The target was the carrier domain of the nonribosomal peptide synthetase nlsA from Emericella nidulans. Its binding site spanned neighbouring helices and their adjoining loops, and the binder was an antibody Fv.

Target sequence: SEILVHSDLITRIWQQVLPPKLNTGKPPSSYQLDSSFFGLGGDIVNVAQVVWILEQETGLHIRLEDLLAHSTFLGHMAVLALNM

Starting binder: VH: EVQLVQSGAEVKKPGSSVKVSCKASGGTSRGPALSWVRQAPGQGLEWMGAIYRLSGRPNYAQKFQGRVTITADESTSTAYMELSSLRSEDTAVYYCARAAFGTPAFEYWGQGTLVTVSS VL: NFMLTQPHSVSESPGKTVTISCTRSSGSIGRNPVQWYQQRPGSAPTTVIYENSKRASGVPDRFSGSIDSSSNSASLTISGLKTEDEADYYCQSRDLTLMATIFGGGTKLTVL

A model of the two together, with the target as the first chain:
Amino acid sequence: SEILVHSDLITRIWQQVLPPKLNTGKPPSSYQLDSSFFGLGGDIVNVAQVVWILEQETGLHIRLEDLLAHSTFLGHMAVLALNM
Amino acid sequence: EVQLVQSGAEVKKPGSSVKVSCKASGGTSRGPALSWVRQAPGQGLEWMGAIYRLSGRPNYAQKFQGRVTITADESTSTAYMELSSLRSEDTAVYYCARAAFGTPAFEYWGQGTLVTVSS
Amino acid sequence: NFMLTQPHSVSESPGKTVTISCTRSSGSIGRNPVQWYQQRPGSAPTTVIYENSKRASGVPDRFSGSIDSSSNSASLTISGLKTEDEADYYCQSRDLTLMATIFGGGTKLTVL
């Protein structure tokens, strides 16, 4: 349950860094727990942007390699929770 | 509750440097990155850069790259902004600011430090 | 990088409604969350709206924020204007390409 409390934050971050849907030109309103960051068109530059936003808003120094290794929506929430 | 308390006003000559401090009292030094924002008289807000404690790596606005140095001393919960090669257009109030945890908004602001650059 | 452009000044009578615009020069306004700050003379800014439309704690519900993708702008709307609303207002967002914070130029609100 502690992991899931970060859903709104990670959603807002993914909406900023990932490419919008091709059919609407807009980001999704929500993501499934098993949604893949890279499967949705993210790349390593976008992971670095996730890290930067988290530093600005939380002060957590999230390692880029941890977000690469745990690249689902749930994975990013879990990495955030573990660095709390 | 985070309070940001800044050093006092300064009067400087052109070509010199100024170093403004920002102490995070009432909270931990382990929070969102601390930003520096300035405001010249009658002008708008201008972001200068930020620092986040664990990397110790500052992040600077392009306009100030090469003239600004932002540092932090975790043992005293104090951040510093040093601006070198001062010019009259650097006359401004300098603020430190920090987000509330998990938001993009600067919720915590220092009281501001007036730096006057005059001959 | 992008700029956020605000009108230099706006004015309106007490009890009326005012809208302050914040237009993004490149890239979509909806991509990065927009904040709005109020600043009274001699004071540090205070947050009124964050994440486009959320009110900060203690901010009356007559303050609202919105995004319009067709004009590529954000808006701060203040209904039921009071003389105490007279202040400077700044929008703010982030440029993720530059990893930088961007402020709008500011709008002076006069309540006549």
């Amino acid at each position: 349950s502690e992991i899931l409390v970060h859903s709104d934050l990670i959603t807002r971050i993914w909406q900023q860094v990932l490419p919008p849907k091709l059919n609407t030109g807009k980001p999704p309103s929500s993501y499934q727990l098993d949604s893949s960051f890279f499967g949705l068109g993210g790349d390593i530059v976008n992971v670095a942007q996730v890290v930067w936003i988290l530093e600005q808003e939380t002060g957590l120094h999230i390692r880029l390699e941890d977000l690469l290794a745990h690249s689902t929506f749930l994975g990013h929430m879990a990495v955030l929770a573990l660095n709390m | 509750e985070v309070q940001l308390v800044q050093s006092g006003a300064e009067v400087k000559k052109p070509g010199s440097s100024v170093k403004v401090s920002c102490k995070a009292s009432g909270g931990t030094s382990r929070g969102p990155a601390l930003s520096w924002v300035r405001q010249a008289p009658g002008q708008g807000l201008e972001w200068m850069g930020a620092i986040y404690r664990l990397s110790g790596r500052p992040n600077y606005a392009q306009k100030f790259q090469g003239r600004v140095t932002i540092t932090a001393d975790e043992s005293t919960s104090t951040a510093y902004m040093e601006l070198s090669s001062l010019r009259s257009e650097d006359t401004a109030v300098y603020y430190c600011a920090r987000a509330a945890f998990g938001t993009p908004a600067f919720e915590y602001w220092g009281q501001g430090t007036l730096v006057t650059v005059s001959s | 990088n992008f700029m956020l452009t605000q009108p230099h000044s706006v004015s309106e009578s007490p009890g009326k409604t005012v809208t302050i615009s914040c237009t993004r020069s490149s890239g979509s306004i909806g991509r990065n969350p927009v904040q709005w700050y109020q600043q009274r003379p001699g004071s540090a800014p205070t947050t009124v709206i964050y994440e486009n439309s959320k009110r900060a704690s203690g901010v009356p519900d007559r303050f609202s924020g919105s995004i319009d993708s067709s004009s590529n702008s954000a808006s701060l709307t203040i209904s039921g204007l009071k003389t105490e609303d007279e202040a400077d207002y700044y929008c703010q967002s982030r440029d993720l390409t530059l990893m930088a914070t961007i402020f709008g130029g500011g709008t002076k609100l006069t309540v006549l």

One target helix presented R12 and Q16, and another presented Q49, W52, I53 and the polar stretch E55 to T58. Binder residues are marked HC (heavy chain) or LC (light chain), and unmarked residues are the target's. Numbering is sequential along each chain. All structures and effects on binding were computed, not measured. Each design was made from, and compared with, the best so far, called the template.

## Design 1: CDR-H1 and CDR-L1

The variant with HC P32->Q and LC R31->S had lower predicted affinity than the template. The arginine had hydrogen-bonded to the backbone of Q16 and L18, probably beyond serine's reach. The glutamine also gave up proline's packing on E57 and T58, so neither change could be blamed alone.

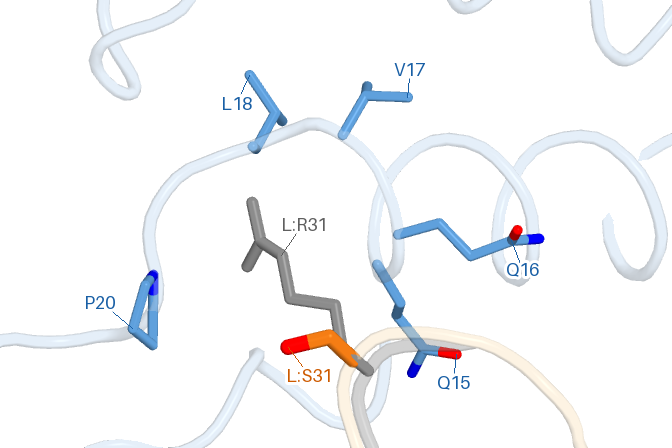
LC R31->S near Q15, Q16 and L18, with the old side chain gray, the new one orange and target residues blue. The close-ups each come from a single predicted structure, whose polar contacts are dashed; some don't hold up in repeat predictions, and the text doesn't count them.

## Design 2: CDR-H1 and CDR-H3

The HC P32->Y, HC G102->V mutant was expected to bind about as well as the template. Tyrosine extended proline's contacts to G59. Valine reached V5 and L9 and kept the backbone hydrogen bond to E57, but lost the one to R12. Gains and losses may have cancelled, and the template stayed.

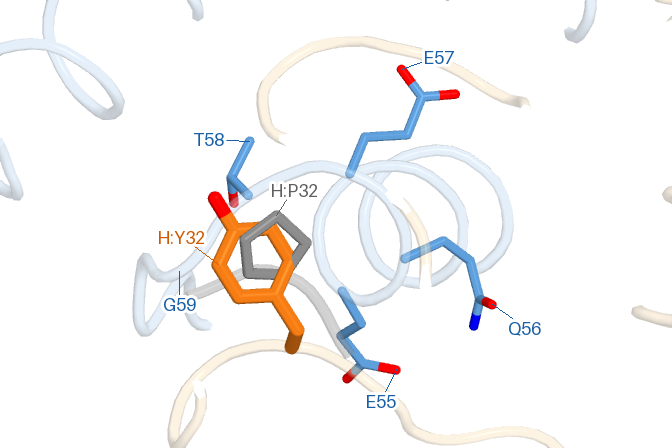
HC P32->Y beside E57, T58 and G59.

## Design 3: CDR-H2 and CDR-L3

The HC S55->N, LC R94->Y form was predicted to grip the target more tightly, and became the template. The arginine had formed a salt bridge with E57 but lay close to the positive R12. Tyrosine hydrogen-bonded to E57 and packed against W52 and I53, plausibly satisfying the acid without the repulsion. The asparagine made no lasting contact, though its share was not tested separately.

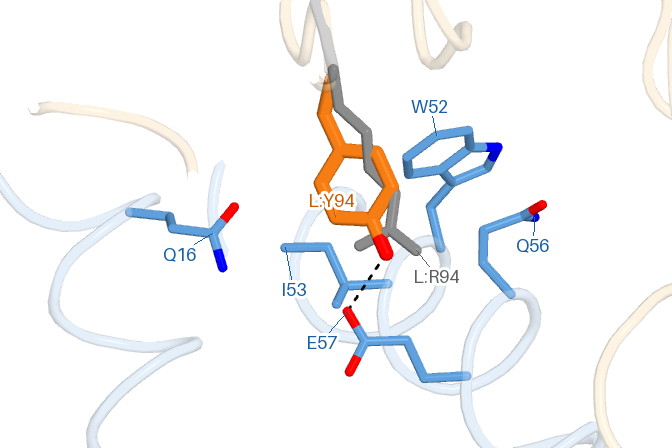
LC R94->Y among W52, I53 and E57.

## Design 4: CDR-L1 and CDR-L2

With LC R31->A and LC E51->W, predicted affinity fell far below the template's. No reliable pose emerged, leaving only the old contacts as a guide. Alanine could not supply arginine's hydrogen bonds to the Q16 and L18 backbone, nor tryptophan the glutamate's salt bridge with R12.

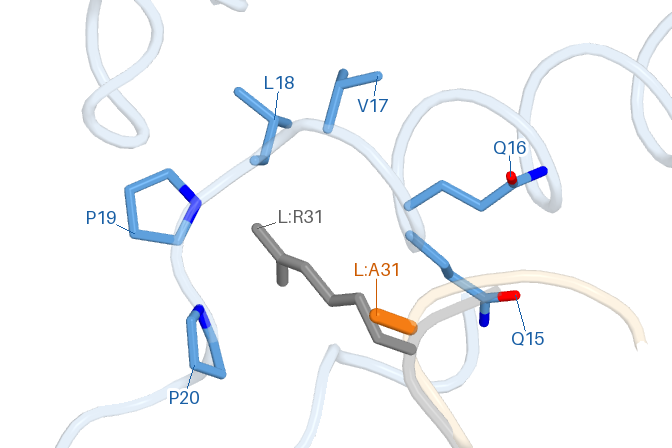
LC R31->A, laid onto the template's pose, near Q16 and L18.

## Design 5: CDR-H3 and CDR-L3

The HC T103->Q, LC L96->K mutant was expected to bind far less avidly than the template. The leucine had nestled among Q16, Q49, W52 and I53, whereas lysine paired with E55 in a different pose. A charge probably suited leucine's partly hydrophobic niche poorly. HC position 103 made only glancing contacts before and after.

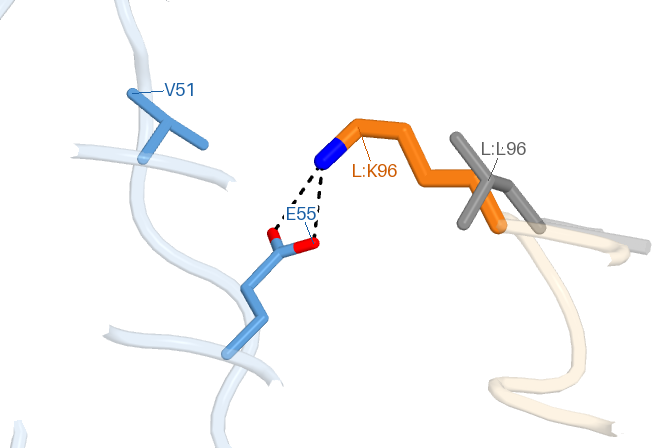
LC L96->K near V51 and E55, with the old binder laid onto the new pose.

## Design 6: CDR-H1 and CDR-H3

The HC P32->G, HC A99->P form gripped more tightly in the prediction, and both changes joined the template. The contacts did not explain the gain. Glycine only brushed the surface where proline had packed, and HC position 99 grazed Q56 as before. Altered loop flexibility was one possibility, since glycine frees a backbone and proline restrains it.

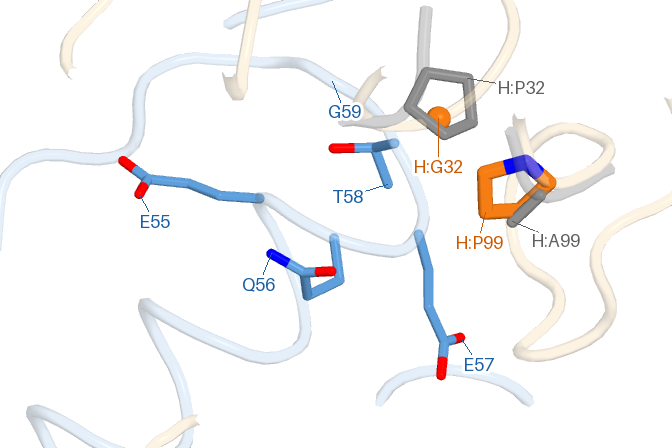
HC P32->G and HC A99->P along the stretch from E55 to G59.

## Design 7: CDR-H2 and CDR-L3

The variant carrying HC L54->K and LC T101->I had a predicted affinity similar to the template's and was not kept. Isoleucine rested on W52 and Q56, where threonine had scarcely reached W52, and lysine merely skimmed G59. Elsewhere, HC R57 gained a salt bridge with E55 while HC N59 lost its hydrogen bond to W52.

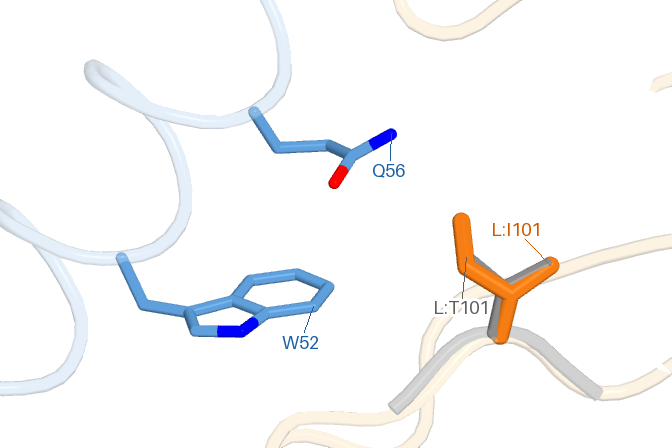
LC T101->I beside W52 and Q56.

## Design 8: CDR-H1 and CDR-H3

The HC G32->N, HC P104->E mutant was predicted to bind much less avidly than the template. Glutamate gained a salt bridge with R12 and a hydrogen bond to Q16, but set its charge beside E57, where proline had packed. That repulsion may have outweighed the new bonds. Losing the glycine to an asparagine with no steady contact may also have mattered.

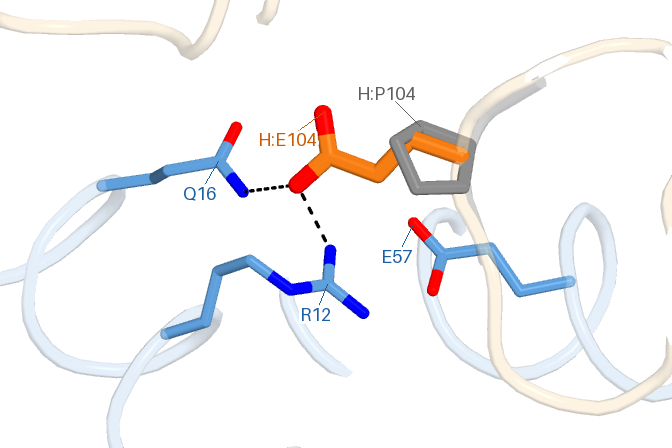
HC P104->E among R12, Q16 and E57.

## Design 9: CDR-L3

The LC M99->P, LC T101->I form was modelled to grip about as tightly as the template, which was retained. Proline kept methionine's packing on W52 but lost the backbone hydrogen bond to it, along with contact to A48 and Q49. New packing on Q56 by the isoleucine and LC Y94 may have compensated.

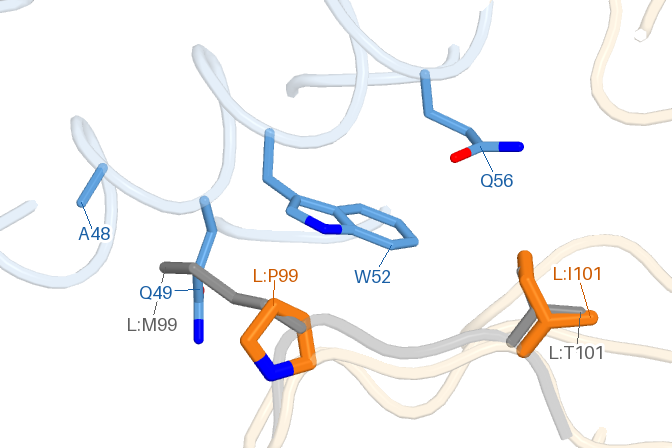
LC M99->P and LC T101->I near A48, Q49, W52 and Q56.

## Design 10: CDR-H3 and CDR-L3

For HC P104->K with LC M99->D, computed affinity was far lower than the template's. The binder could not be placed with confidence. Both changes put charges where nonpolar side chains had packed, proline on E57 and methionine on A48, Q49 and W52, and burying them was probably costly.

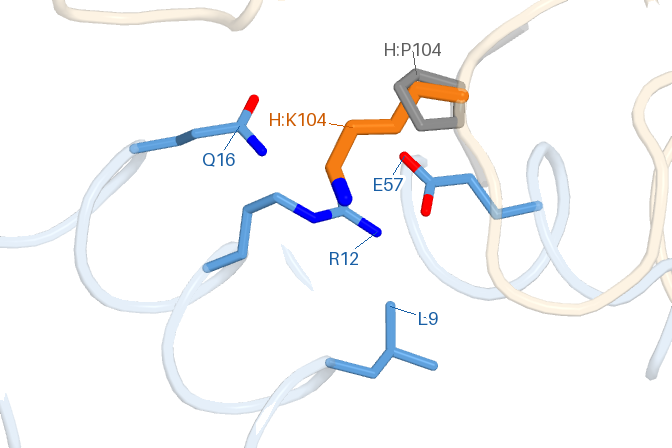
HC P104->K, laid onto the template's pose, near R12 and E57.

## Design 11: CDR-H3

The HC G102->F, HC T103->H mutant was expected to bind far less avidly than the template. Yet phenylalanine kept glycine's backbone hydrogen bonds to R12 and E57 and added packing on H6, L9, T58 and M84, while histidine remained as peripheral as threonine. The contacts left the loss unexplained, although strain in the loop was conceivable.

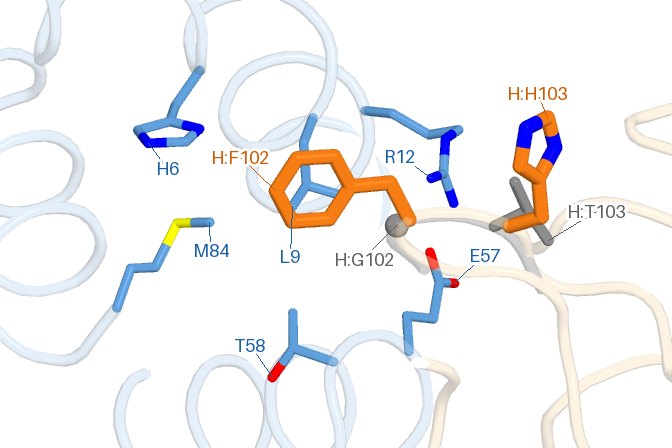
HC G102->F and HC T103->H near H6, L9, R12, E57 and M84.

## Design 12: CDR-H1 and CDR-L3

The HC A33->S, LC M99->W form was predicted to hold the target far less tightly. It yielded no dependable pose. The alanine had lain against Q56, and the flexible methionine across A48, Q49 and W52. A bulky indole may not have fitted there, but the serine could also have contributed.

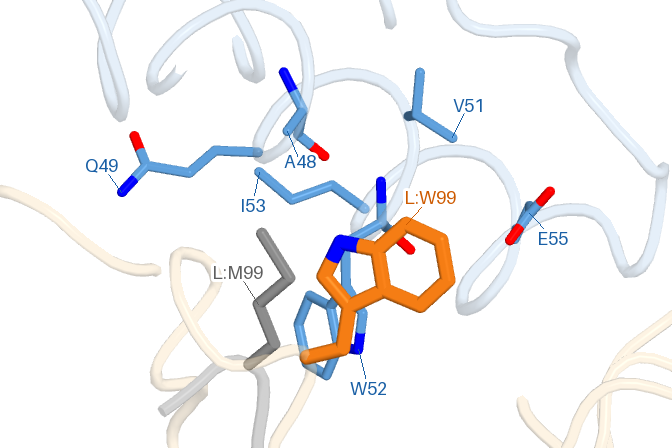
LC M99->W, laid onto the template's pose, near A48, Q49 and W52.

## Design 13: CDR-H2 and CDR-H3

The variant with HC Y52->L and HC T103->H resembled the template in predicted affinity and was not adopted. Leucine preserved tyrosine's packing on E55 and added G59 and H61. Histidine only grazed R12 and E57. Its tolerance here suggested that phenylalanine had been the larger liability in design 11.

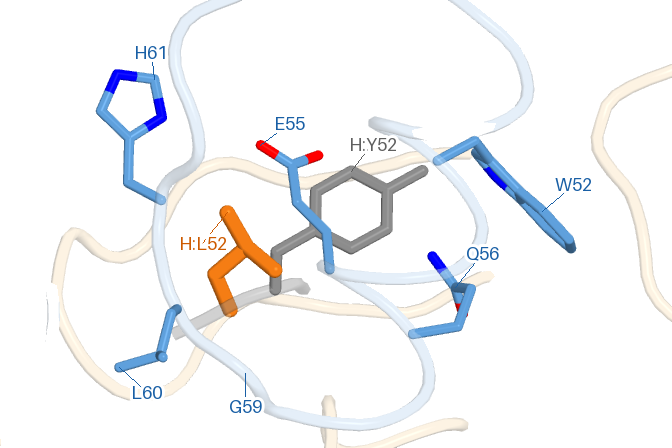
HC Y52->L beside E55, G59 and H61.

## Design 14: CDR-H3 and CDR-L2

The HC F101->I, LC E51->Q mutant was expected to bind less avidly than the template. Isoleucine hardly reached T58 and M84, on which the aromatic ring had rested. Glutamine still lay against R12 but, being neutral, formed no salt bridge. Either loss could have accounted for the decline.

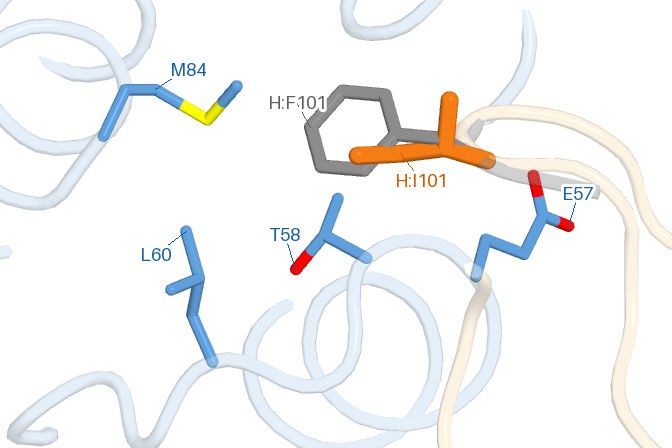
HC F101->I near T58 and M84.

## Design 15: CDR-H2 and CDR-H3

The HC Y52->N, HC A100->L form was predicted to grip about as tightly, so the template stood. Asparagine traded tyrosine's packing on E55 for hydrogen bonds to E55 and the L60 backbone, while leucine, like alanine, only brushed E57. The new polar bonds perhaps did little more than replace bonds to water.

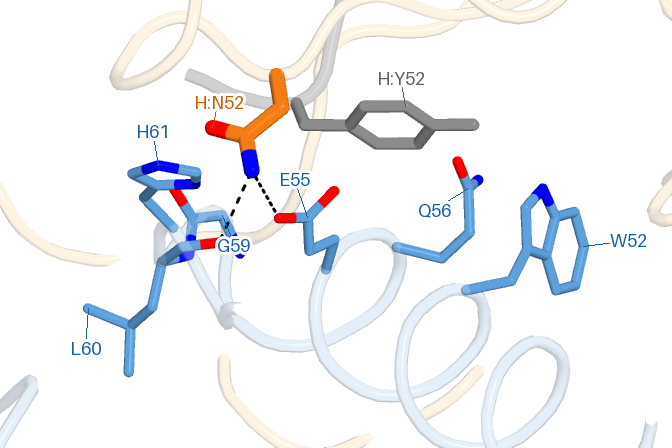
HC Y52->N beside E55, G59 and L60.

## Design 16: CDR-L1 and CDR-L3

The variant combining LC P33->E and LC Y94->F had lower computed affinity than the template. Lacking the hydroxyl, phenylalanine lost the hydrogen bond to E57 and packed on W52 alone. Glutamate kept proline's contact with Q16 and paired with R12 but, as in design 8, came close to E57. Both effects were plausible costs.

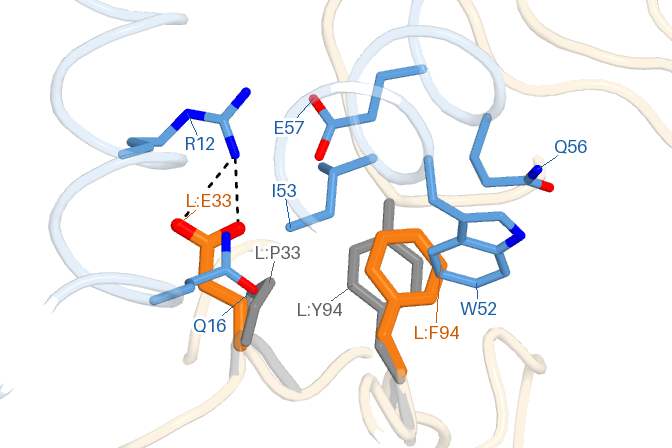
LC Y94->F and LC P33->E among R12, Q16, W52 and E57.

## Design 17: CDR-L3

The LC L96->V, LC M99->V mutant was predicted to bind far less avidly than the template. Leucine and methionine had together covered Q16, A48, Q49, W52 and I53. The pose shifted, and neither valine held a steady contact. Although hydrophobic, the short, branched side chains apparently could not span this surface.

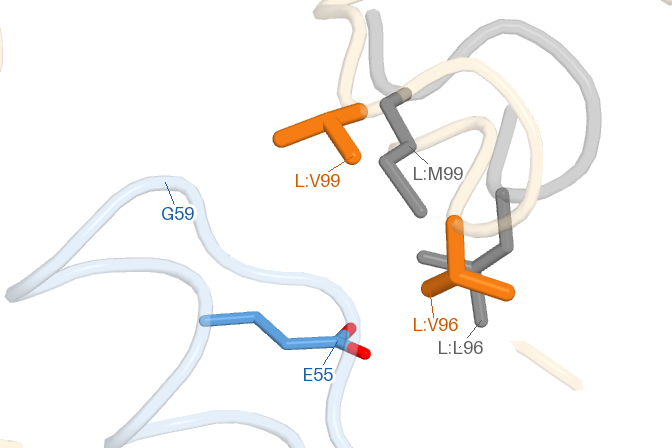
LC L96->V and LC M99->V with E55 and G59, the old binder laid onto the new pose.

## What the target favored

The best binder was design 6, which carried HC P32->G, HC S55->N, HC A99->P and LC R94->Y. Its interface was modelled with confidence, and its predicted binding was far better than at the start.

Final binder: VH: EVQLVQSGAEVKKPGSSVKVSCKASGGTSRGGALSWVRQAPGQGLEWMGAIYRLNGRPNYAQKFQGRVTITADESTSTAYMELSSLRSEDTAVYYCARPAFGTPAFEYWGQGTLVTVSS VL: NFMLTQPHSVSESPGKTVTISCTRSSGSIGRNPVQWYQQRPGSAPTTVIYENSKRASGVPDRFSGSIDSSSNSASLTISGLKTEDEADYYCQSYDLTLMATIFGGGTKLTVL

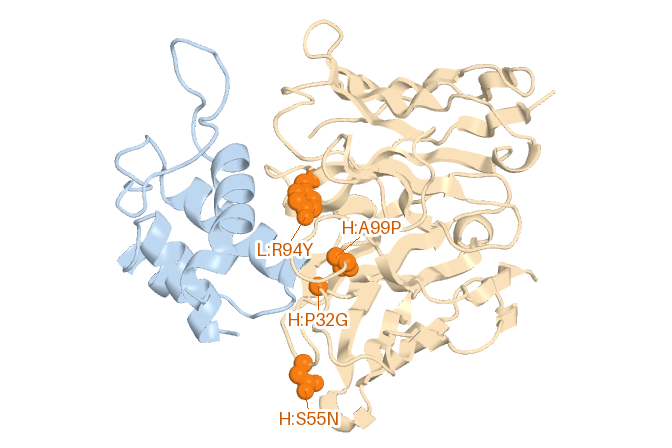
The final complex, with the target pale blue, the binder pale orange and side chains that differ from the start as orange spheres.

The predictions favored an uncharged cover for the W52 region: tyrosine at LC 94, with its hydroxyl reaching E57, leucine at LC 96 and methionine at LC 99, where proline was also tolerated. Around this they favored LC R31 bonding to the backbone of Q15, Q16 and L18, LC E51 pairing with R12, and the ring of HC F101 lying on T58 and M84. Small residues suited HC 33 and HC 102, whose backbones bonded to Q56 and E57. HC 52 accepted aromatic, aliphatic and polar side chains alike.

Because changes came in pairs, these preferences remained inferences. The predictions disfavored designs that shortened the main contact residues, introduced charge at LC 96, LC 99 or HC 104, or placed large rings at HC 102 or LC 99. They also argued against pairing a charge with R12 or E57 from a position close to both, where attraction to one brought repulsion from the other.